Researcher: The target is acetolactate synthase from Pseudomonas, with this sequence: MRYLIRAEIDADILCRLLNQFALQGHVPAEVESSRREDWLDIALRVNTLPRYRAEVIAQRMRGMVSVCSVDLHVQGAETVLSAT

The starting binder is a nanobody, numbered sequentially along its chain: EVQLVESGGGLVQPGGSLTLSCAASGSISSFNIVAWYRQAPGKKRELVAGILSNGATLYMDSVKGRFTISRDNAKNSVYLQMNSLRAEDTAVYYCAAYLVRGGREYSYWGQGTLVTVSS

A model of the two together, with the target as the first chain:
């Protein structure tokens, strides 16, 4: 699973996002961030988190100050039937 | 009550190295995340590096490959090894610790240690 997060530039935001996983007893496998002119793009990858818990974390992140958007993508077989 | 004390700051020439220490008055193993921040004069405070309770680490792009964060639970300390220092690394460096207990989030901050990189 991968979280794609856009946030305001704030020193504490990345640690606060990571702390959401600590509340569920998990830690991301990868953390990437890129600073843009006006925002941060953050990618978090998690390998062992159940989907329903991942959705709970995403909703908590969406409610956080300075978080603009959170997209949760499930890594794995996307159904071929969806056919681009 | 938790207190964090940073040490190891000082004046260093570009290309030099320093090791910062963050000593906790309580058990450092109870923190979910311990992180180093820095703030240069006239600039916003920024995250530098962090270490999670499982030992996983993260680094901002500007310091990857040059800085290493580590933790010693027996000494209740977190360290930041800073190599290949540049003038833009000049800042006051702060240690911060975060924990979750009883569904509540707590954060603790040190008072900072100054690092000056001057040619």
């Amino acid at each position: 699973m991968r979280y794609l997060i856009r946030a305001e530039i704030d020193a504490d935001i990345l640690c606060r996002l990571l702390n959401q996983f600590a509340l569920q007893g998990h830690v991301p496998a990868e953390v990437e961030s890129s600073r843009r002119e006006d925002w941060l793009d953050i990618a978090l990858r998690v390998n062992t988190l159940p989907r329903y818990r991942a959705e709970v974390i995403a909703q908590r992140m969406r409610g956080m100050v300075s978080v603009c958007s959170v997209d949760l993508h499930v890594q794995g077989a996307e159904t071929v039937l969806s056919a681009t | 009550e938790v207190q964090l004390v940073e040490s190891g700051g000082g004046l260093v020439q570009p290309g030099g190295s320093l090791t910062l220490s963050c000593a906790a008055s309580g058990s450092i193993s109870s923190f979910n995340i311990v992180a180093w921040y820095r703030q240069a004069p006239g600039k916003k405070r920024e995250l530098v590096a962090g270490i999670l309770s499982n030992g996983a680490t993260l680094y901002m792009d500007s310091v990857k490959g040059r800085f290493t964060i580590s933790r010693d639970n027996a000494k209740n300390s977190v360290y930041l090894q800073m190599n290949s220092l540049r003038a833009e690394d000049t800042a006051v460096y702060y240690c911060a610790a975060y924990l979750v207990r009883g569904g509540r989030e707590y954060s603790y901050w040190g008072q900072g240690t100054l690092v000056t990189v001057s040619s």

Modeller: All structures and binding effects here are computed rather than measured, so they may be mistaken.

Researcher: The first trial makes the replacement E105->K in the binder's CDR3, with the starting design as the reference. Is predicted binding stronger or weaker?

Modeller: Weaker. E105 hydrogen-bonds to target Q20, whereas the lysine variant has no reliable placement on the target. Lysine reverses the charge and cannot accept a hydrogen bond, which may explain the loss.

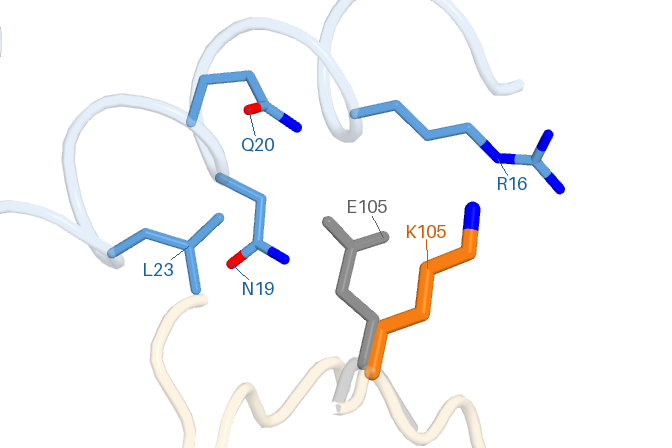
E105->K overlaid on the reference pose, with the old side chain gray, the new one orange, and target R16, N19, Q20 and L23 blue. Dashes in these pictures mark polar contacts in a single prediction; some don't hold up in repeat predictions, and the text doesn't count them.

Researcher: Are N32->D and A35->R in CDR1, with L58->R in CDR2, predicted to strengthen or weaken binding?

Modeller: To weaken it. In the reference, N32 rests against target A22, A35 grazes target C15, and L58 meets target L14. The variant's pose is uncertain. Charges probably suit these largely nonpolar neighbours poorly, though no single replacement can be blamed.

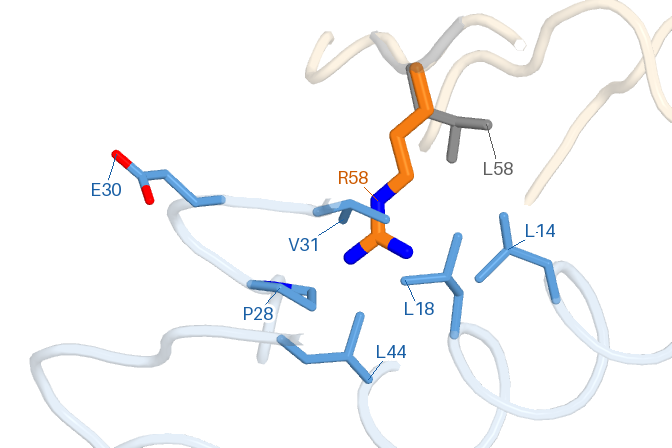
L58->R overlaid on the reference pose, with target residues including L14, L18 and V31.

Researcher: Does E105->T give stronger predicted binding than the reference?

Modeller: No, it weakens, and no dependable pose emerges. Threonine can form hydrogen bonds, but it may be too short to reach target Q20 as glutamate does.

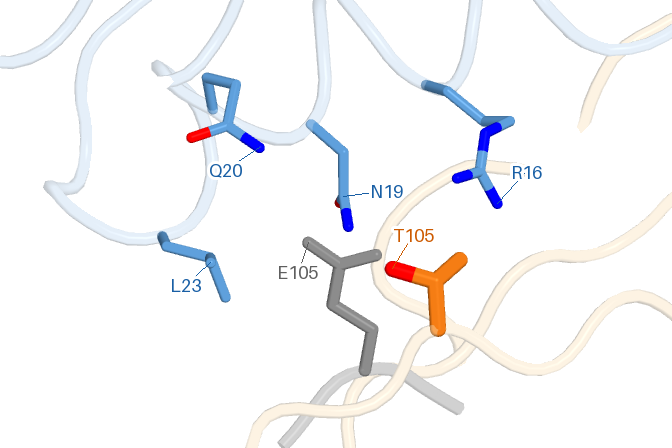
E105->T with target R16, N19, Q20 and L23.

Researcher: Which word fits the modelled binding of N54->Y in CDR2: stronger or weaker?

Modeller: Neither; it is about equal, so the reference stays. Tyrosine lies against target V27 just as asparagine does, suggesting room for a ring. Elsewhere, target D12 gains contact with binder Y98 but loses its hydrogen bond to binder Y37 and its salt bridge to binder R45.

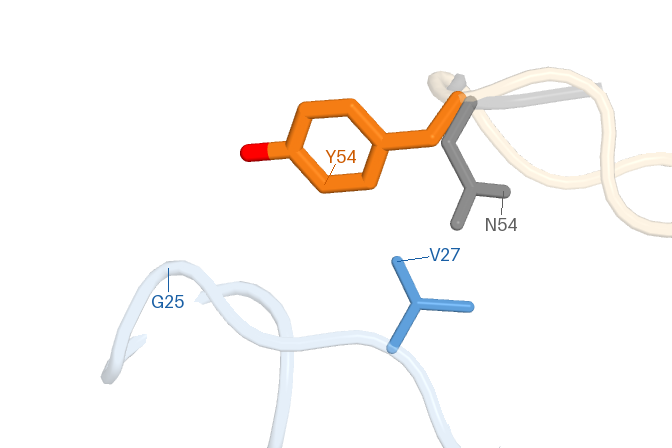
N54->Y with target G25 and V27.

Researcher: Are L52->F and L58->F in CDR2, plus Y98->F in CDR3, expected to strengthen or weaken binding?

Modeller: To weaken it. L52 normally covers target L18 and V27, L58 meets target L14, and Y98 sits against target C15. The variant cannot be placed with confidence, so it is unclear whether the added rings or the missing hydroxyl are responsible.

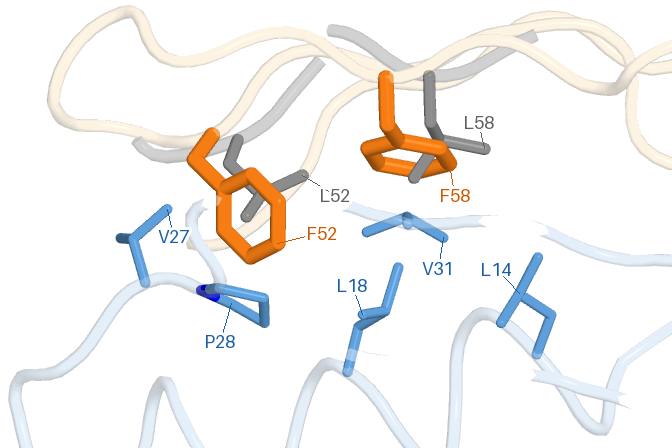
L52->F and L58->F with target L14, L18, V27, P28 and V31.

Researcher: Does Y98->D improve on the reference's predicted binding?

Modeller: No, binding weakens in the prediction, and the pose is unresolved. A short, charged aspartate probably cannot replace the broad ring that tyrosine sets against target C15, and it might also repel target D12.

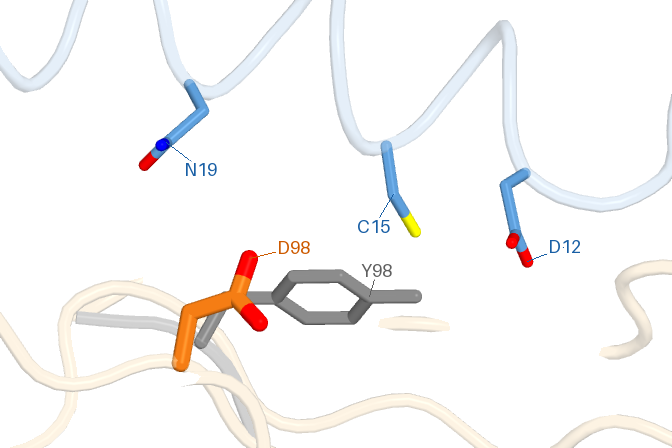
Y98->D overlaid on the reference pose, with target D12, C15 and N19.

Researcher: Take I33->F in CDR1 with A56->H and L58->M in CDR2. Is computed binding stronger or weaker?

Modeller: Weaker. I33 fits against target C15 and L18, L58 touches target L14, and A56 has no consistent partner. The variant lacks a trustworthy pose. Phenylalanine may crowd position 33, but this trial cannot separate the three effects.

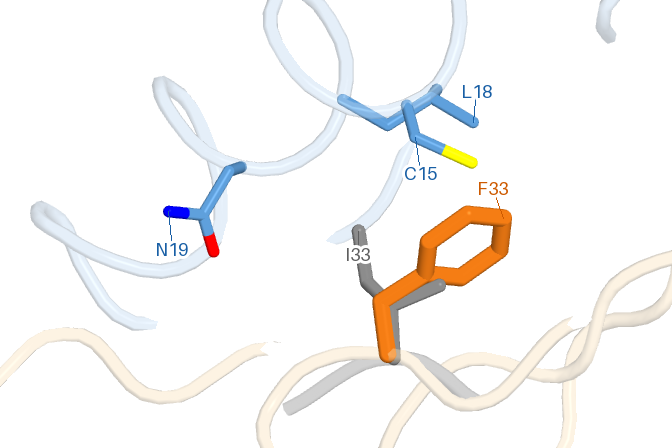
I33->F overlaid on the reference pose, with target C15, L18 and N19.

Researcher: Are L52->T and L58->V, together with V100->I in CDR3, predicted to strengthen or weaken binding?

Modeller: To weaken it. The two leucines cover target L14, L18 and V27, while V100 lies against target N19 and L23. The new contacts are uncertain. Shortening the CDR2 side chains could leave gaps, and the larger isoleucine could also fit poorly.

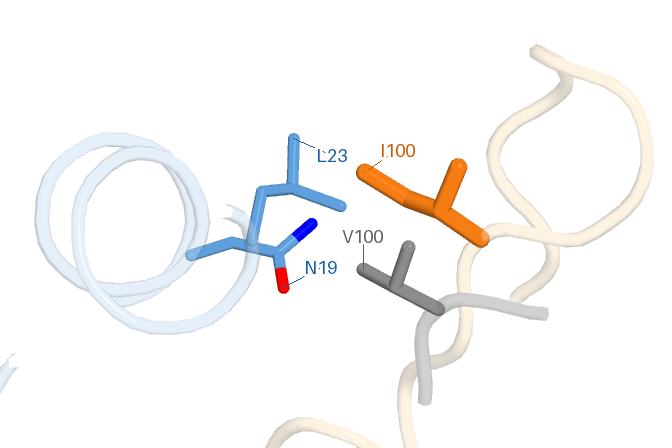
V100->I with target N19 and L23.

Researcher: Does I33->S alone bring stronger modelled binding?

Modeller: No, it comes out weaker, with no settled arrangement. Small, polar serine probably gives up the hydrophobic contact that isoleucine makes with target C15 and L18.

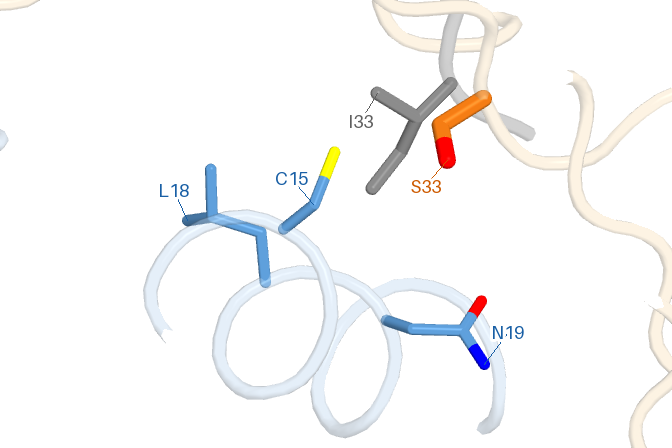
I33->S with target C15, L18 and N19.

Researcher: For Y98->N, is predicted binding stronger or weaker?

Modeller: Weaker. Tyrosine's ring against target C15 is gone, and the binder's placement is doubtful. Since neutral asparagine loses ground as aspartate does, the missing ring surface is a likelier shared cause than charge.

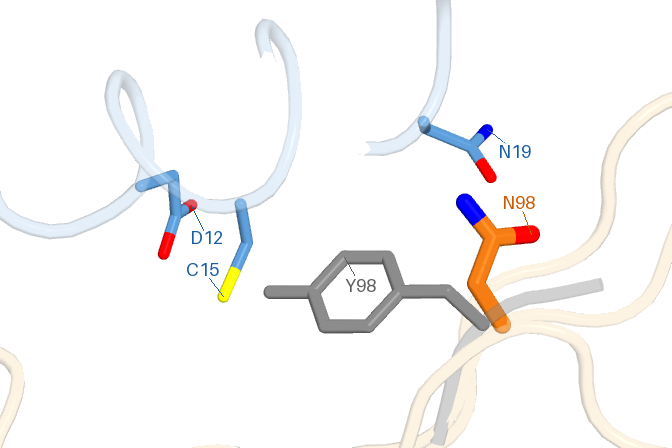
Y98->N overlaid on the reference pose, with target D12, C15 and N19.

Researcher: Are A35->Y, N54->L and Y98->H, one in each CDR, expected to strengthen or weaken binding?

Modeller: To weaken it. A35 only brushes target C15, Y98 leans on that same residue, and N54 meets target V27. No clear pose emerges for the variant. Extra bulk at 35 or a smaller ring at 98 could matter, but neither is isolated.

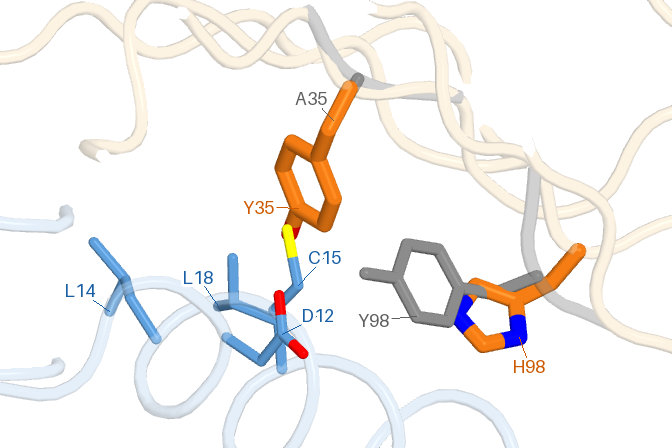
A35->Y and Y98->H overlaid on the reference pose, with target D12, L14, C15 and L18.

Researcher: Does E105->G yield stronger computed binding than the reference?

Modeller: No, it weakens, and the pose is unreliable. Glycine has no side chain to hydrogen-bond with target Q20, and it may also loosen CDR3.

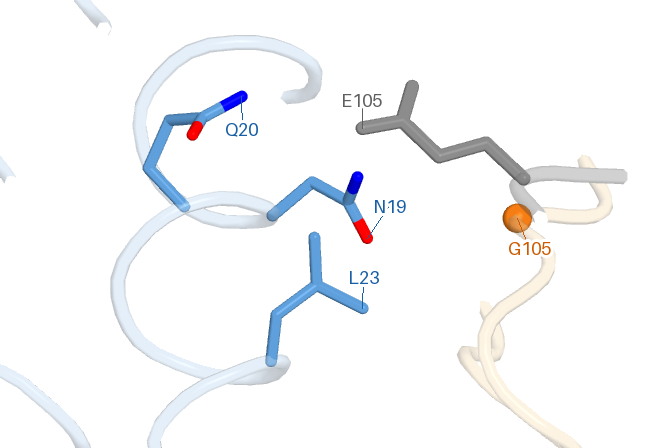
E105->G with target N19, Q20 and L23.

Researcher: And E105->H: stronger or weaker in the prediction?

Modeller: Weaker, again without a well-defined pose. Histidine can hydrogen-bond, but differs from glutamate in shape and charge. Taken with lysine, threonine and glycine, this suggests that a long, flexible side chain ending in a carboxylate suits the site beside target Q20.

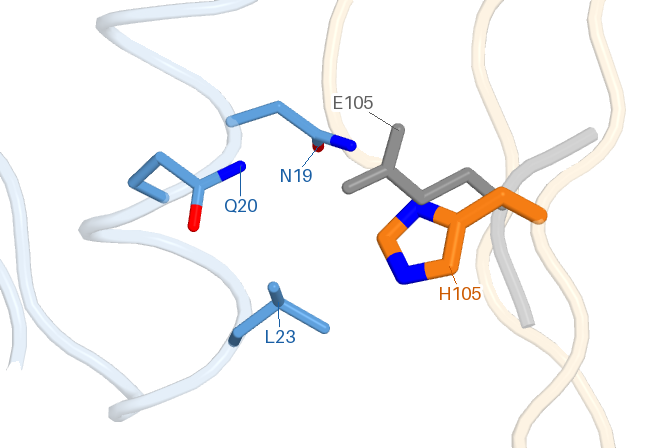
E105->H overlaid on the reference pose, with target N19, Q20 and L23.

Researcher: Is Y98->W predicted to strengthen or weaken binding?

Modeller: To strengthen it greatly, and this variant becomes the reference. Tryptophan keeps tyrosine's contact with target C15 and extends to target D12. Its larger ring system plausibly covers more of the helix, consistent with the losses from smaller residues here. In the binder's framework, D61 gains a hydrogen bond to the backbone of target R35, while Y37 loses its bond to target D12.

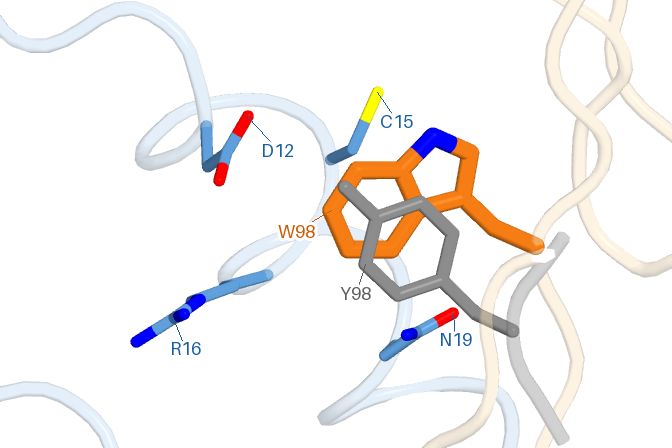
Y98->W with target D12, C15, R16 and N19.

Researcher: With W98 in place, does V100->W bring stronger predicted binding?

Modeller: No, it becomes far weaker. In this reference, V100 nestles against target N19, A22 and L23, while the tryptophan variant finds no convincing placement. A compact valine close to the helix probably occupies a space too small for a double ring.

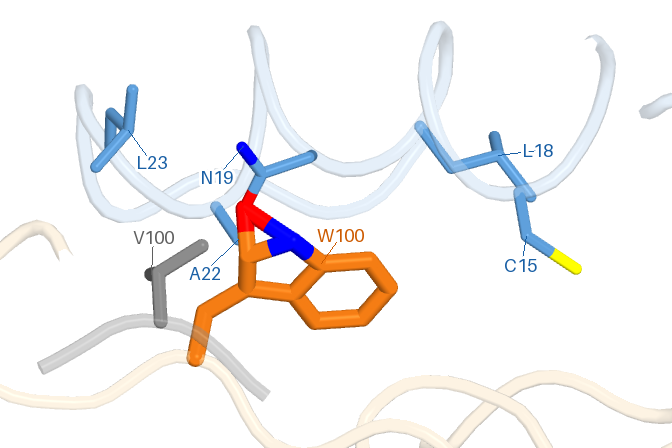
V100->W with target C15, L18, N19, A22 and L23.

Researcher: Is modelled binding stronger or weaker with N32->T in CDR1?

Modeller: Stronger, so T32 joins W98 in the reference. Threonine retains asparagine's hydrogen bond to target N19 and contact with target A22, and adds packing against target L18 and N19. Having both a hydroxyl and a methyl seems to suit this mixed polar and nonpolar patch. Binder E105 also gains contact with target L23, while binder I33 loses target L18.

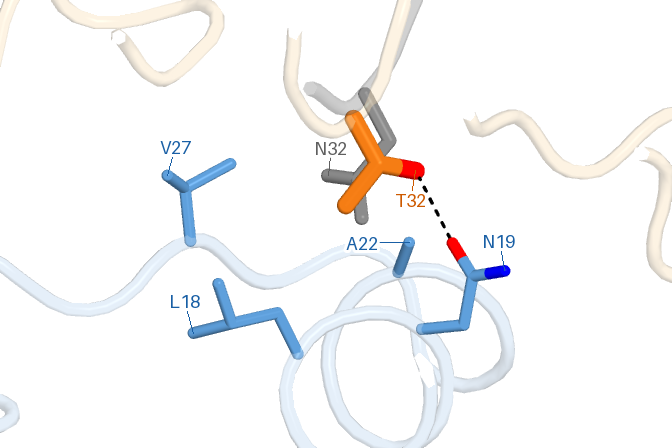
N32->T with target L18, N19, A22 and V27.

Researcher: Is I33->M expected to strengthen or weaken binding?

Modeller: To weaken it sharply. I33 touches target C15 in the reference, and the variant's contacts cannot be assigned reliably. Methionine is also hydrophobic, so shape may be the issue: it is longer, unbranched and more flexible.

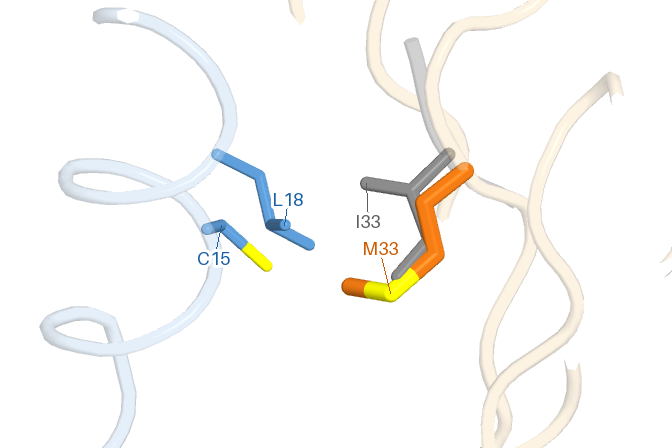
I33->M with target C15 and L18.

Researcher: Do I33->V and L58->F, with Y106->F in CDR3, give stronger predicted binding than the reference?

Modeller: Yes, and all three carry forward. V33 keeps target C15 and regains target L18. F58 keeps leucine's contacts with target L14 and V31 and also reaches target L18. F106 just skims target N19, where tyrosine has no steady contact, and binder L52 picks up target P28. Fuller hydrophobic cover around target L18 is a plausible reason, but the credit belongs to the combination.

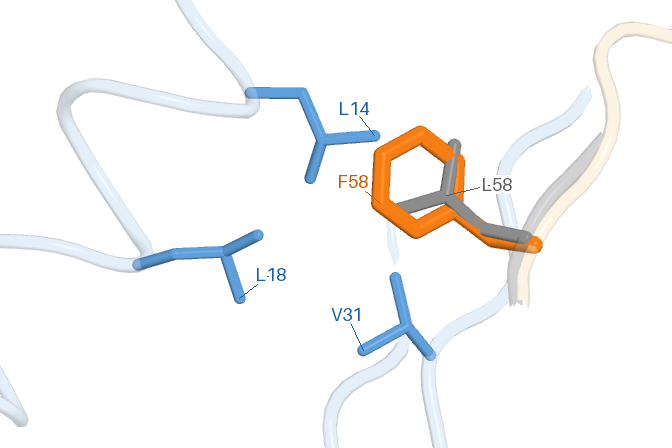
L58->F with target L14, L18 and V31.

Researcher: Take T32->N and V33->I, both returns to the starting residues, together with V100->I. Is computed binding stronger or weaker?

Modeller: Weaker, so the reference stands. N32 keeps the hydrogen bond to target N19 and contact with target A22, but loses threonine's packing against target L18 and N19. I33 and I100 touch the same residues as the valines they replace. Binder E105 loses both its bond to target Q20 and its contact with target L23. The losses at 32 and 105 could explain the result, though no one replacement is singled out.

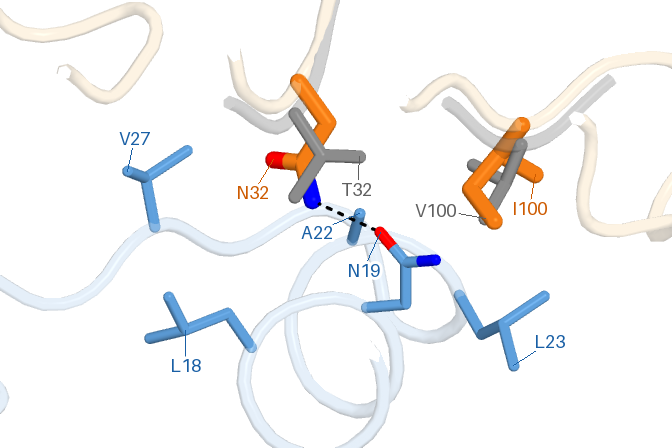
T32->N and V100->I with target L18, N19, A22, L23 and V27.

Researcher: Which design is best overall?

Modeller: The one carrying N32->T, I33->V, L58->F, Y98->W and Y106->F. Its interface is modelled with confidence, and its predicted binding is far stronger than the starting design's.

Its sequence is: EVQLVESGGGLVQPGGSLTLSCAASGSISSFTVVAWYRQAPGKKRELVAGILSNGATFYMDSVKGRFTISRDNAKNSVYLQMNSLRAEDTAVYYCAAWLVRGGREFSYWGQGTLVTVSS

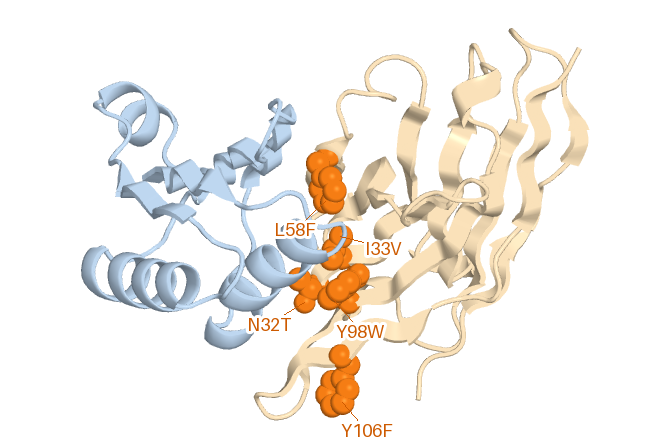
The whole final complex, with the target pale blue, the binder pale orange, and side chains that differ from the start as orange spheres.

Researcher: What does this target want from a binder?

Modeller: The predictions favor a close fit along the target's helical stretch from D12 to L23. Binder position 98 prefers a large aromatic, with tryptophan spanning target D12, C15 and R16. Positions 33 and 100 appear to prefer compact, branched hydrophobic residues: V33 meets target C15 and L18, and V100 meets target N19, A22 and L23. Threonine at 32 combines packing with a hydrogen bond to target N19, and glutamate at 105 bonds to target N19 and Q20.

Beside the helix, the favored design sets hydrophobic L47, L52 and F58 over the patch formed by target L14, L18, V27, P28 and V31. Its framework adds a salt bridge from R45 to target D12 and a hydrogen bond from D61 to the backbone of target R35.

The predictions argue against small polar residues at 98, tryptophan at 100, serine or methionine at 33, and giving up glutamate at 105. Adding charges against the nonpolar patches also looks unfavorable, although that evidence comes from combined replacements. Such trials need care, since F58 appears in both a losing and a winning combination. Overall, the predictions favor bulk at 98, compact side chains at 32, 33 and 100, and intact polar contacts at both ends of the helical stretch.